# A minibinder against a Succinivibrio DUF1653 domain-containing protein

The target was a DUF1653 domain-containing protein from Succinivibrio.

Target sequence: MTRPEPLNGEIFKHFKNNYYHIICVGHHSETEERMVVYERISKDDYLKDGSVIPVMEPCIRPLEMFMSEVDHQKYPDVEQKYRFERI

Starting binder: GLILEVSAFFARDPEGLGYLVVRVKTKSRVYVFIIPAREKRRSRGRRVVVIDRKKLAKALKRAEKDEGIKNVAKILLRALRKLEKKGYKIEFR

Co-folded model of the target and the binder:
């Protein structure tokens, strides 16, 4: 059973505690691979009043990689199951 | 469907590979085209994005046939204008 795909406007927490805003999900024009477009946002502003303030240029990666689990052998102290979790 | 909104911007993957992202909102759906693109050194203060003509043509053809998106040329023109307003210069190879 797979997790719901990211939707425009959702906020995710990376296991290193940065916050990311989901811009969109699309397809690679050649390979058809699903890809998620997202951006790092100001954690302080989001926690203060829910403001979504981008602090870096947009990032993109394969949807499968975005939705993947934390490698707990490499990061044994991380409690988060997935690399990005919806908040 | 009737096109309500077009946005366009450049994004990179973790390996540094570049993509042009074009988002098209209609009444019923949101379509997202992700086209390989490369950024060159700035020219006269603009970020220069290079797009392969064959890759662009394939993306447009797929959008018409497989996704049912109409007026693809109009979408492209709006996307290019959005990028120019953000300070990009678009080159084709």
């Amino acid at each position: 059973m797979t997790r719901p795909e990211p939707l425009n406007g959702e906020i995710f927490k990376h296991f290193k505690n940065n916050y990311y805003h989901i811009i969109c999900v699309g397809h690679h024009s050649e390979t058809e691979e699903r890809m998620v477009v997202y951006e790092r946002i100001s954690k302080d502003d989001y926690l203060k009043d829910g403001s979504v303030i981008p602090v870096m240029e947009p990032c993109i990666r394969p949807l499968e990689m975005f939705m993947s689990e934390v490698d707990h052998q490499k990061y044994p102290d991380v409690e988060q199951k997935y690399r990005f979790e919806r908040i | 469907g009737l096109i309500l909104e077009v946005s366009a911007f450049f994004a990179r993957d973790p390996e540094g590979l570049g993509y042009l992202v074009v988002r098209v909102k209609t009444k019923s759906r949101v379509y997202v085209f992700i086209i390989p693109a490369r950024e060159k050194r700035r020219s006269r203060g603009r970020r220069v994005v290079v797009i392969d003509r064959k890759k662009l043509a394939k993306a447009l053809k797929r959008a018409e046939k497989d996704e049912g998106i109409k007026n693809v040329a109009k979408i492209l023109l709006r996307a290019l204008r959005k990028l120019e307003k953000k300070g990009y210069k678009i080159e084709f190879r």

The structures and binding effects described here, however plausible, were computed and not measured.

## The binder's strands against the target's sheet

Round 1 made the changes I34L/K58V. Binder Ile34, on the third strand, lay against target Gly26, His27, Met35 and Ile60, and its backbone hydrogen-bonded to His27 and Ser29. Binder Lys58 had no lasting contact. With I34L/K58V, the predicted association deteriorated sharply, and the starting binder remained the working design. Leu34 kept the hydrogen bonds but stopped packing against target His27, while Val58 grazed target Ser29. Leucine's different branching may have fitted poorly, though either change could have been responsible.

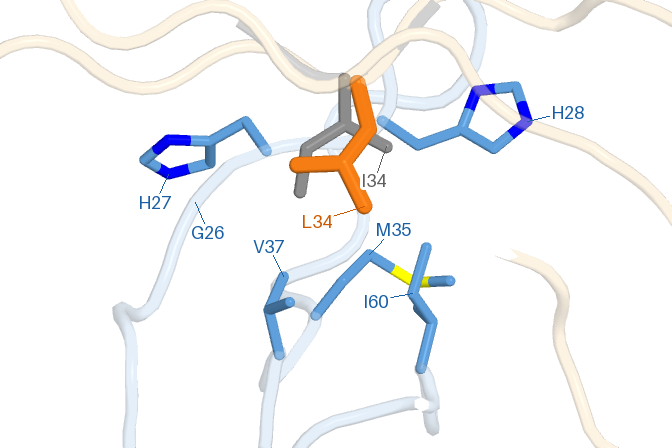
I34L, with the old side chain in gray, the new one in orange, and target Gly26, His27, Met35, Ile60 and their neighbors in blue. Here and below, any dashes link polar atoms that lie close in one sampled model; the text follows the consensus of the predictions, so the two can differ.

Round 2 tried F10H/A11R on the first strand, where binder Phe10 brushed target Pro58 and binder Ala11 sat against target Pro58 and Ile60. The pair made predicted binding much weaker and was dropped. The variant could not be placed reliably on the target. A long, charged arginine probably suited alanine's nonpolar niche badly, although the histidine may also have contributed.

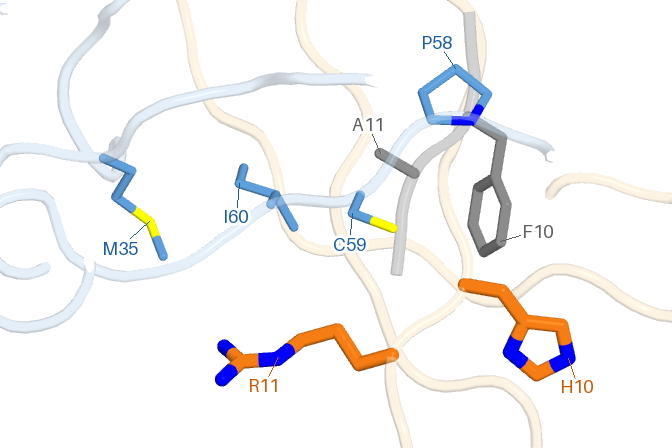
F10H/A11R laid onto the earlier design's pose, beside target Met35, Pro58, Cys59 and Ile60.

Round 3 introduced V32Y/R47Y. Binder Val32 covered target Cys24, Val25 and Gly26, and binder Arg47 formed a salt bridge with target Glu57. The prediction marked this as probably a worse binder, and it was set aside. Tyr32 reached only target Cys24, and Tyr47 found no stable partner. The lost charge pair, an oversized ring at position 32, or both could explain the decline.

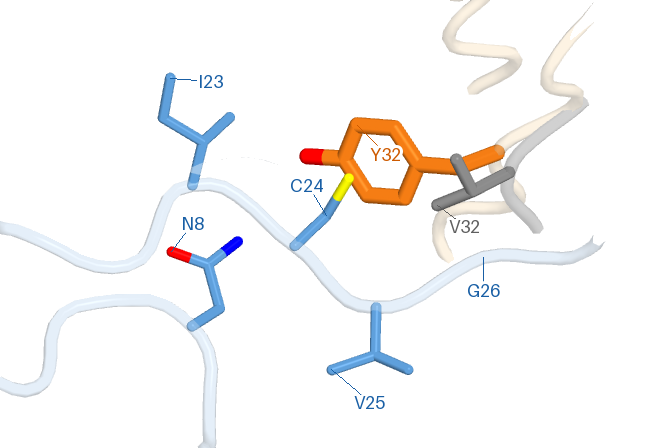
V32Y beside target Cys24, Val25 and Gly26.

Round 4 made the single change R23M on the second strand, where binder Arg23 only skimmed target Cys24. The modelled interface after R23M was more stable, and the change entered the working design. Met23 settled against target Ile23 and Cys24, suggesting that this nonpolar patch preferred a flexible hydrophobic chain to a charged one. Elsewhere, binder Ile34 lost its backbone bond to target His27, and binder Asp66 no longer sat close to target Glu32.

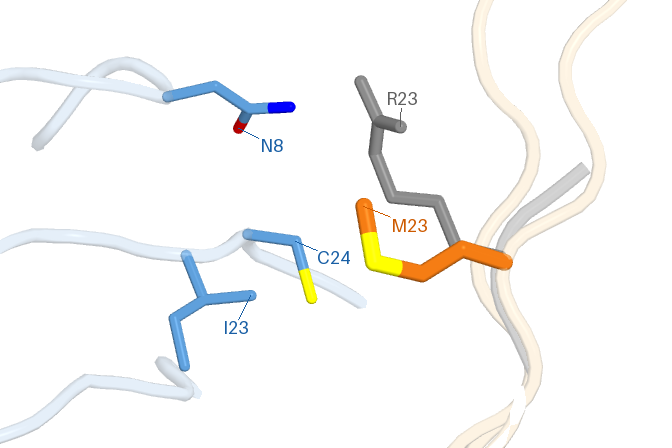
R23M beside target Asn8, Ile23 and Cys24.

Round 5 combined F9L/V32A/K55R/L60A. Binder Phe9 touched target Ile23, Val37 and Pro58, and binder Val32 lay along target Cys24 to Gly26. On the binder's first helix, Lys55 paired with target Glu30, while its own Leu60 made no regular target contact. The variant's predicted affinity was higher than the working design's, and all four changes were kept.

Leu9 and Arg55 preserved their predecessors' contacts, and Ala32 touched only target Cys24. Binder Ala11 gained target Cys59, binder Pro36 gained target Glu30, and the backbone bond from binder Ile34 to target His27 returned. Smaller side chains may have let the strands seat more closely, but no single change could be credited.

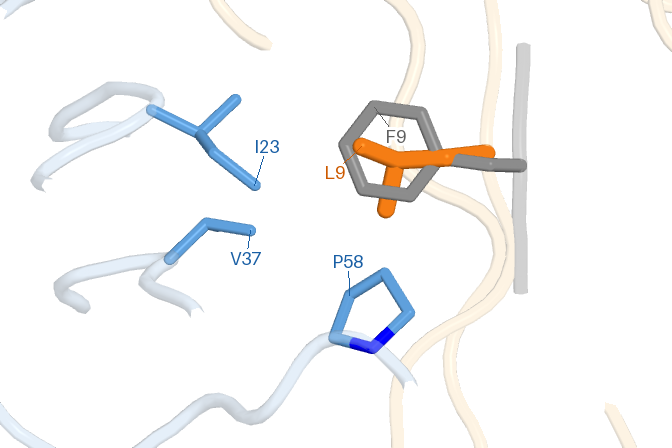
F9L among target Ile23, Val37 and Pro58.

## The first helix and the region of target Glu32

Round 6 tested A63I/D66R. Binder Ala63 had no consistent partner, and binder Asp66 was again near the like-charged target Glu32. Placed in the working design, the pair was predicted to favor binding and was carried forward. Arg66 leaned on target His27, while Ile63 stayed off the target. Relief of charge repulsion was a likely reason, though an indirect effect of Ile63 remained possible. The gain came even as binder Arg62 lost its salt bridge to target Glu32 and binder Leu9 left target Val37.

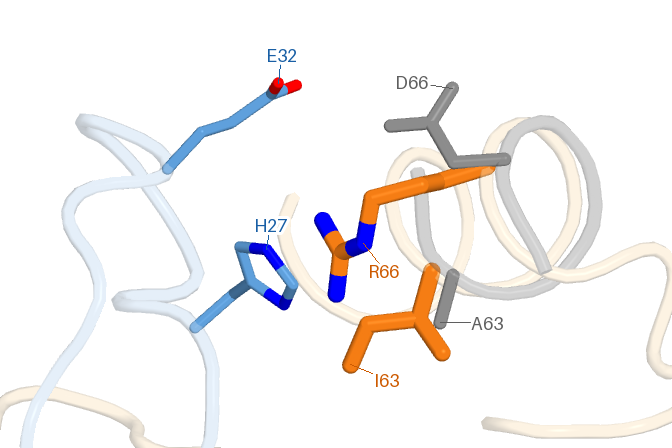
A63I/D66R with target His27 and Glu32.

Round 7 brought R12K/P14E/R62K/Y88F. Binder Arg12 bonded backbone to backbone with target Pro58 and Ile60, and binder Pro14 rested on target Arg61. Binder Arg62 brushed target Ser29 and Glu30, as binder Tyr88 did target Glu57. With these changes, the computed association seemed to hold, and the working design stayed as it was. Lys12 kept the backbone bonds, Glu14 made only glancing contacts, and Phe88 had no steady partner. Lys62 bonded to the backbone of target Glu30 and lay against Glu32, so small gains and losses may have cancelled.

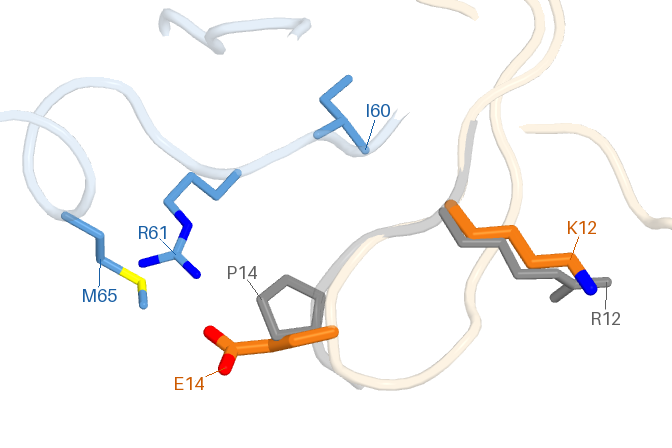
R12K/P14E beside target Ile60, Arg61 and Met65.

## The surface around target Ile60 and His27

Round 8 examined A11F alone. Binder Ala11 was tucked against target Pro58, Cys59 and Ile60. A11F made predicted binding weaker and was not kept. The ring retained those partners and added target Val37, and binder Arg62 gained a bond to target Ser29. However, binder Leu9 lost target Pro58, while binder Arg12 lost its backbone bond to target Ile60 and binder Asp13 its packing there. The bulk probably pried the first strand away, which would also fit the arginine result in round 2.

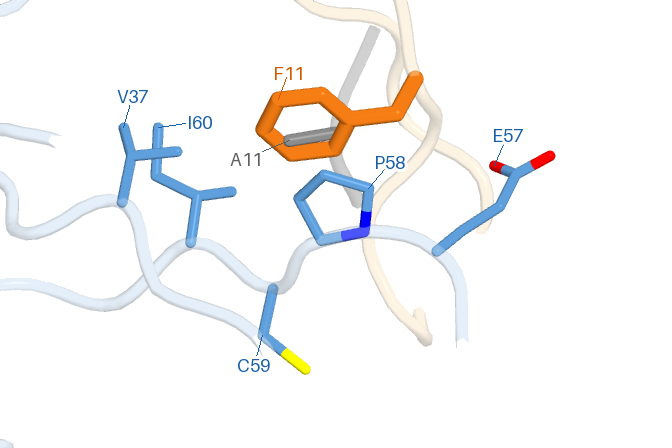
A11F among target Val37, Pro58, Cys59 and Ile60.

Round 9 tried Y19R/V30I. Binder Tyr19 lay on target Ile60, and binder Val30 just reached target Asn8. This was computed to be probably a worse binder and was discarded. Both new residues kept the old partners. Binder Ala32 and Arg62 gained bonds to the target's backbone, while binder Arg55 stopped packing against target Glu30. Arginine was plausibly a poorer cover than an aromatic ring for the hydrophobic target Ile60, although its effect was not isolated.

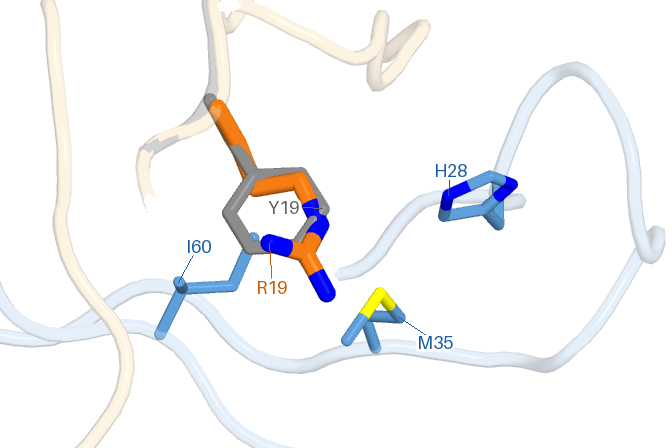
Y19R beside target His28, Met35 and Ile60.

Round 10 made F33M, at a binder phenylalanine that lightly touched target His27. The modelled interface was about as stable as before, and the change was not adopted. Met33 had no persistent contact. Side chains alternate between the faces of a strand, so this one probably pointed away from the surface used by binder positions 32 and 34.

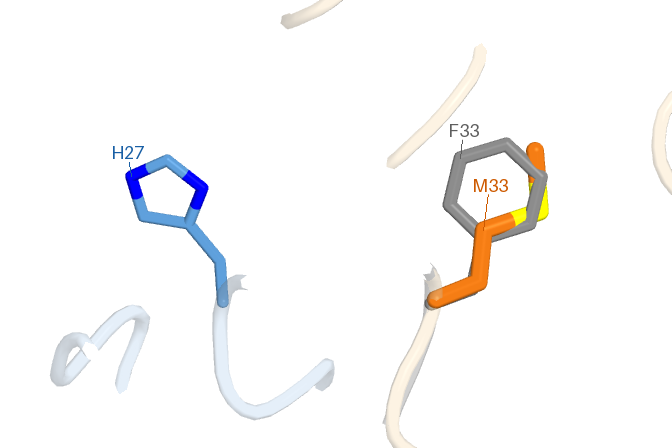
F33M near target His27.

Round 11 paired R12K/I34A. Binder Arg12 supplied backbone bonds to target Pro58 and Ile60, and binder Ile34 still nestled among target Gly26, His27, Met35 and Ile60. The variant's predicted affinity was about the same as that of the working design, which was retained.

Ala34 gave up the packing but kept the backbone bonds to target His27 and Ser29, and Lys12 bonded only to target Ile60. Binder Leu9, Ala32 and Ile35 picked up contacts with target Val37, His27 and Ser29, respectively, while binder Arg66 left target His27. Backbone pairing may thus have mattered more than bulk at position 34. Lost packing alone therefore seemed unlikely to explain round 1.

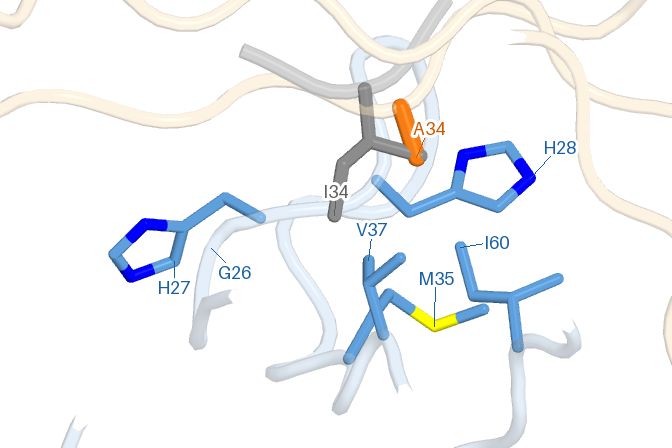
I34A among target Gly26, His27, Met35 and Ile60.

Round 12 combined D13Q/A32F/I34W/Y88K. Binder Asp13 touched target Ile60, binder Ala32 met target Cys24, binder Ile34 filled its site by target Met35, and binder Tyr88 grazed target Glu57. In the working design, this set was predicted to be strongly unfavorable to binding and was rejected. No dependable bound arrangement emerged. Two large rings on one face of the third strand could have blocked backbone pairing, though the other changes could not be cleared of blame.

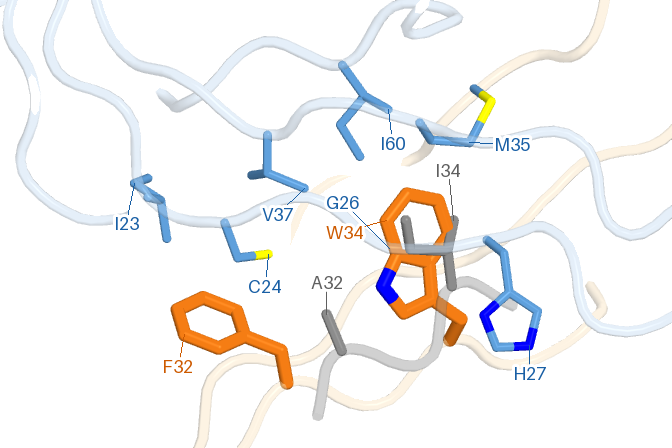
A32F/I34W with target Cys24, Gly26, His27, Met35 and Ile60.

## The rim and outlying positions

Round 13 introduced G1D/E5S/R62K/V72A. Binder Gly1, Glu5 and Val72 had no regular target partners, and binder Arg62 skimmed target Ser29 and Glu30. With these changes, the predicted association held about level, and none was kept. Lys62 bonded to the backbone of both those target residues, the other new residues stayed out of contact, and binder Leu9 regained target Val37. As in round 7, added bonding at position 62 came with no net benefit.

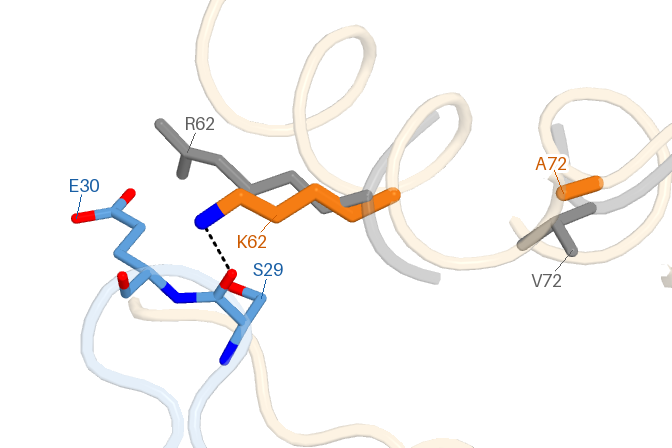
R62K/V72A with target Ser29 and Glu30.

Round 14 tested L17R, at a second-strand binder leucine with no sustained target contact. L17R made essentially no difference to computed binding and was left out. Arg17 found no partner either, which probably explained why the added charge was tolerated.

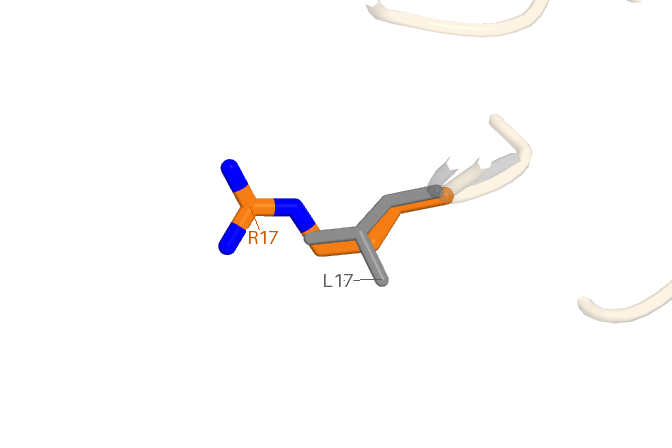
L17R, with no target residue near enough to be drawn.

Round 15 made E5S/R12K/R55K/K58R. Binder Glu5 and Lys58 did not engage the target, binder Arg12 made its backbone bonds, and binder Arg55 formed a salt bridge with target Glu30. The prediction read as probably neutral, and the working design was unchanged. Ser5 and Arg58 remained unengaged, Lys12 bonded only to target Ile60, and Lys55 scarcely reached target Glu30. Binder Ile34 also stopped packing against target His27. The salt bridge at position 55 therefore appeared dispensable in this setting.

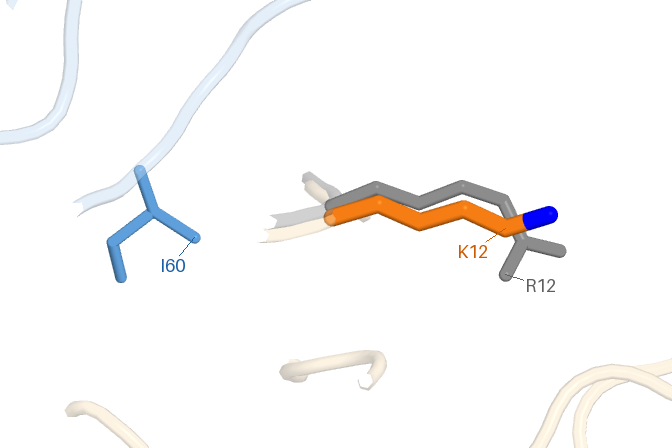
R12K beside target Ile60.

## Binder position 66 and the strand contacts

Round 16 tried D13P/R66L. Binder Asp13 lay against target Ile60, and binder Arg66 against target His27. The modelled interface was far less stable afterward, and the pair was dropped. Pro13 still touched target Ile60, but its neighbor Pro14 lost target Arg61. Leu66 merely brushed target Glu32, and binder Tyr19 gained target Met35. Proline restricts the backbone and lacks an amide hydrogen, so it may have distorted the first strand. Losing arginine near an acidic patch may also have hurt.

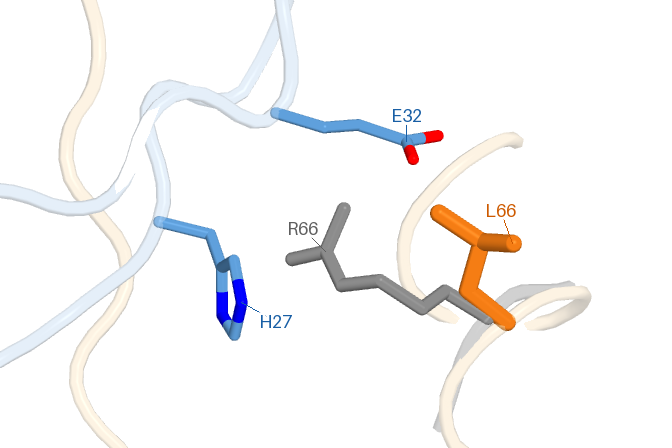
R66L with target His27 and Glu32.

Round 17 combined V21W/A32V/I35M/R66S. Binder Val21, Ala32 and Arg66 rested on target Val37, Cys24 and His27, respectively, and binder Ile35 grazed target Ser29. The variant's predicted affinity was far lower than the working design's, and it was not taken up. Its position on the target was too uncertain to assign contacts. Since earlier designs had accommodated Val32, crowding by Trp21 or the loss of Arg66 seemed likelier causes, though neither was tested alone.

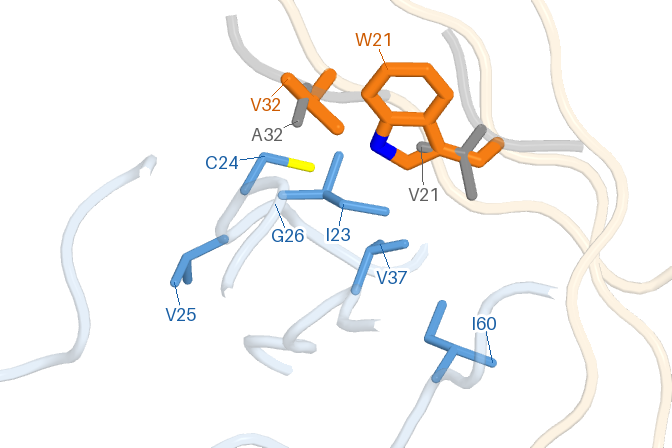
V21W/A32V with target Ile23, Cys24, Val37 and Ile60.

## The whole interface

The best design was the one reached in round 6. It carried F9L/R23M/V32A/K55R/L60A/A63I/D66R and was predicted to bind far better than the start, with a confidently modelled interface.

Final binder: GLILEVSALFARDPEGLGYLVVMVKTKSRVYAFIIPAREKRRSRGRRVVVIDRKRLAKAAKRIEKREGIKNVAKILLRALRKLEKKGYKIEFR

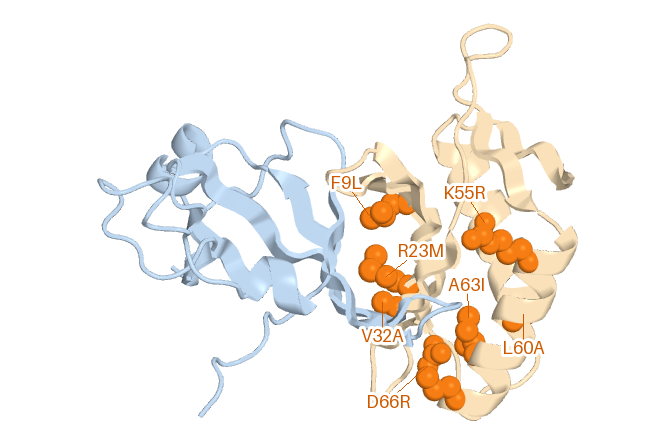
The final complex, with the target in pale blue, the binder in pale orange, and side chains that differ from the start as orange spheres.

The predictions favored a binder whose backbone paired with the target's in two regions: position 12 with target Pro58 and Ile60, and position 34 with target His27 and Ser29. Arginine or lysine served at 12, and isoleucine or alanine at 34. Between these anchors, they favored modest nonpolar side chains, with leucine at 9, alanine at 11 and 32, valine at 21 and methionine at 23, along with tyrosine at 19 over target Ile60. Of these preferences, only binder Met23 and Ala11 were supported by single changes.

Near target His27, Glu30 and Glu32, the predictions leaned toward positive charge on the binder's helix, especially arginine at 66 in place of aspartate, leucine or serine. The clearest thing to avoid was bulk at binder position 11. Combined changes also argued against large rings at 21, 32 and 34, leucine at 34, proline at 13, arginine at 19, and giving up the salt bridge from binder Arg47 to target Glu57.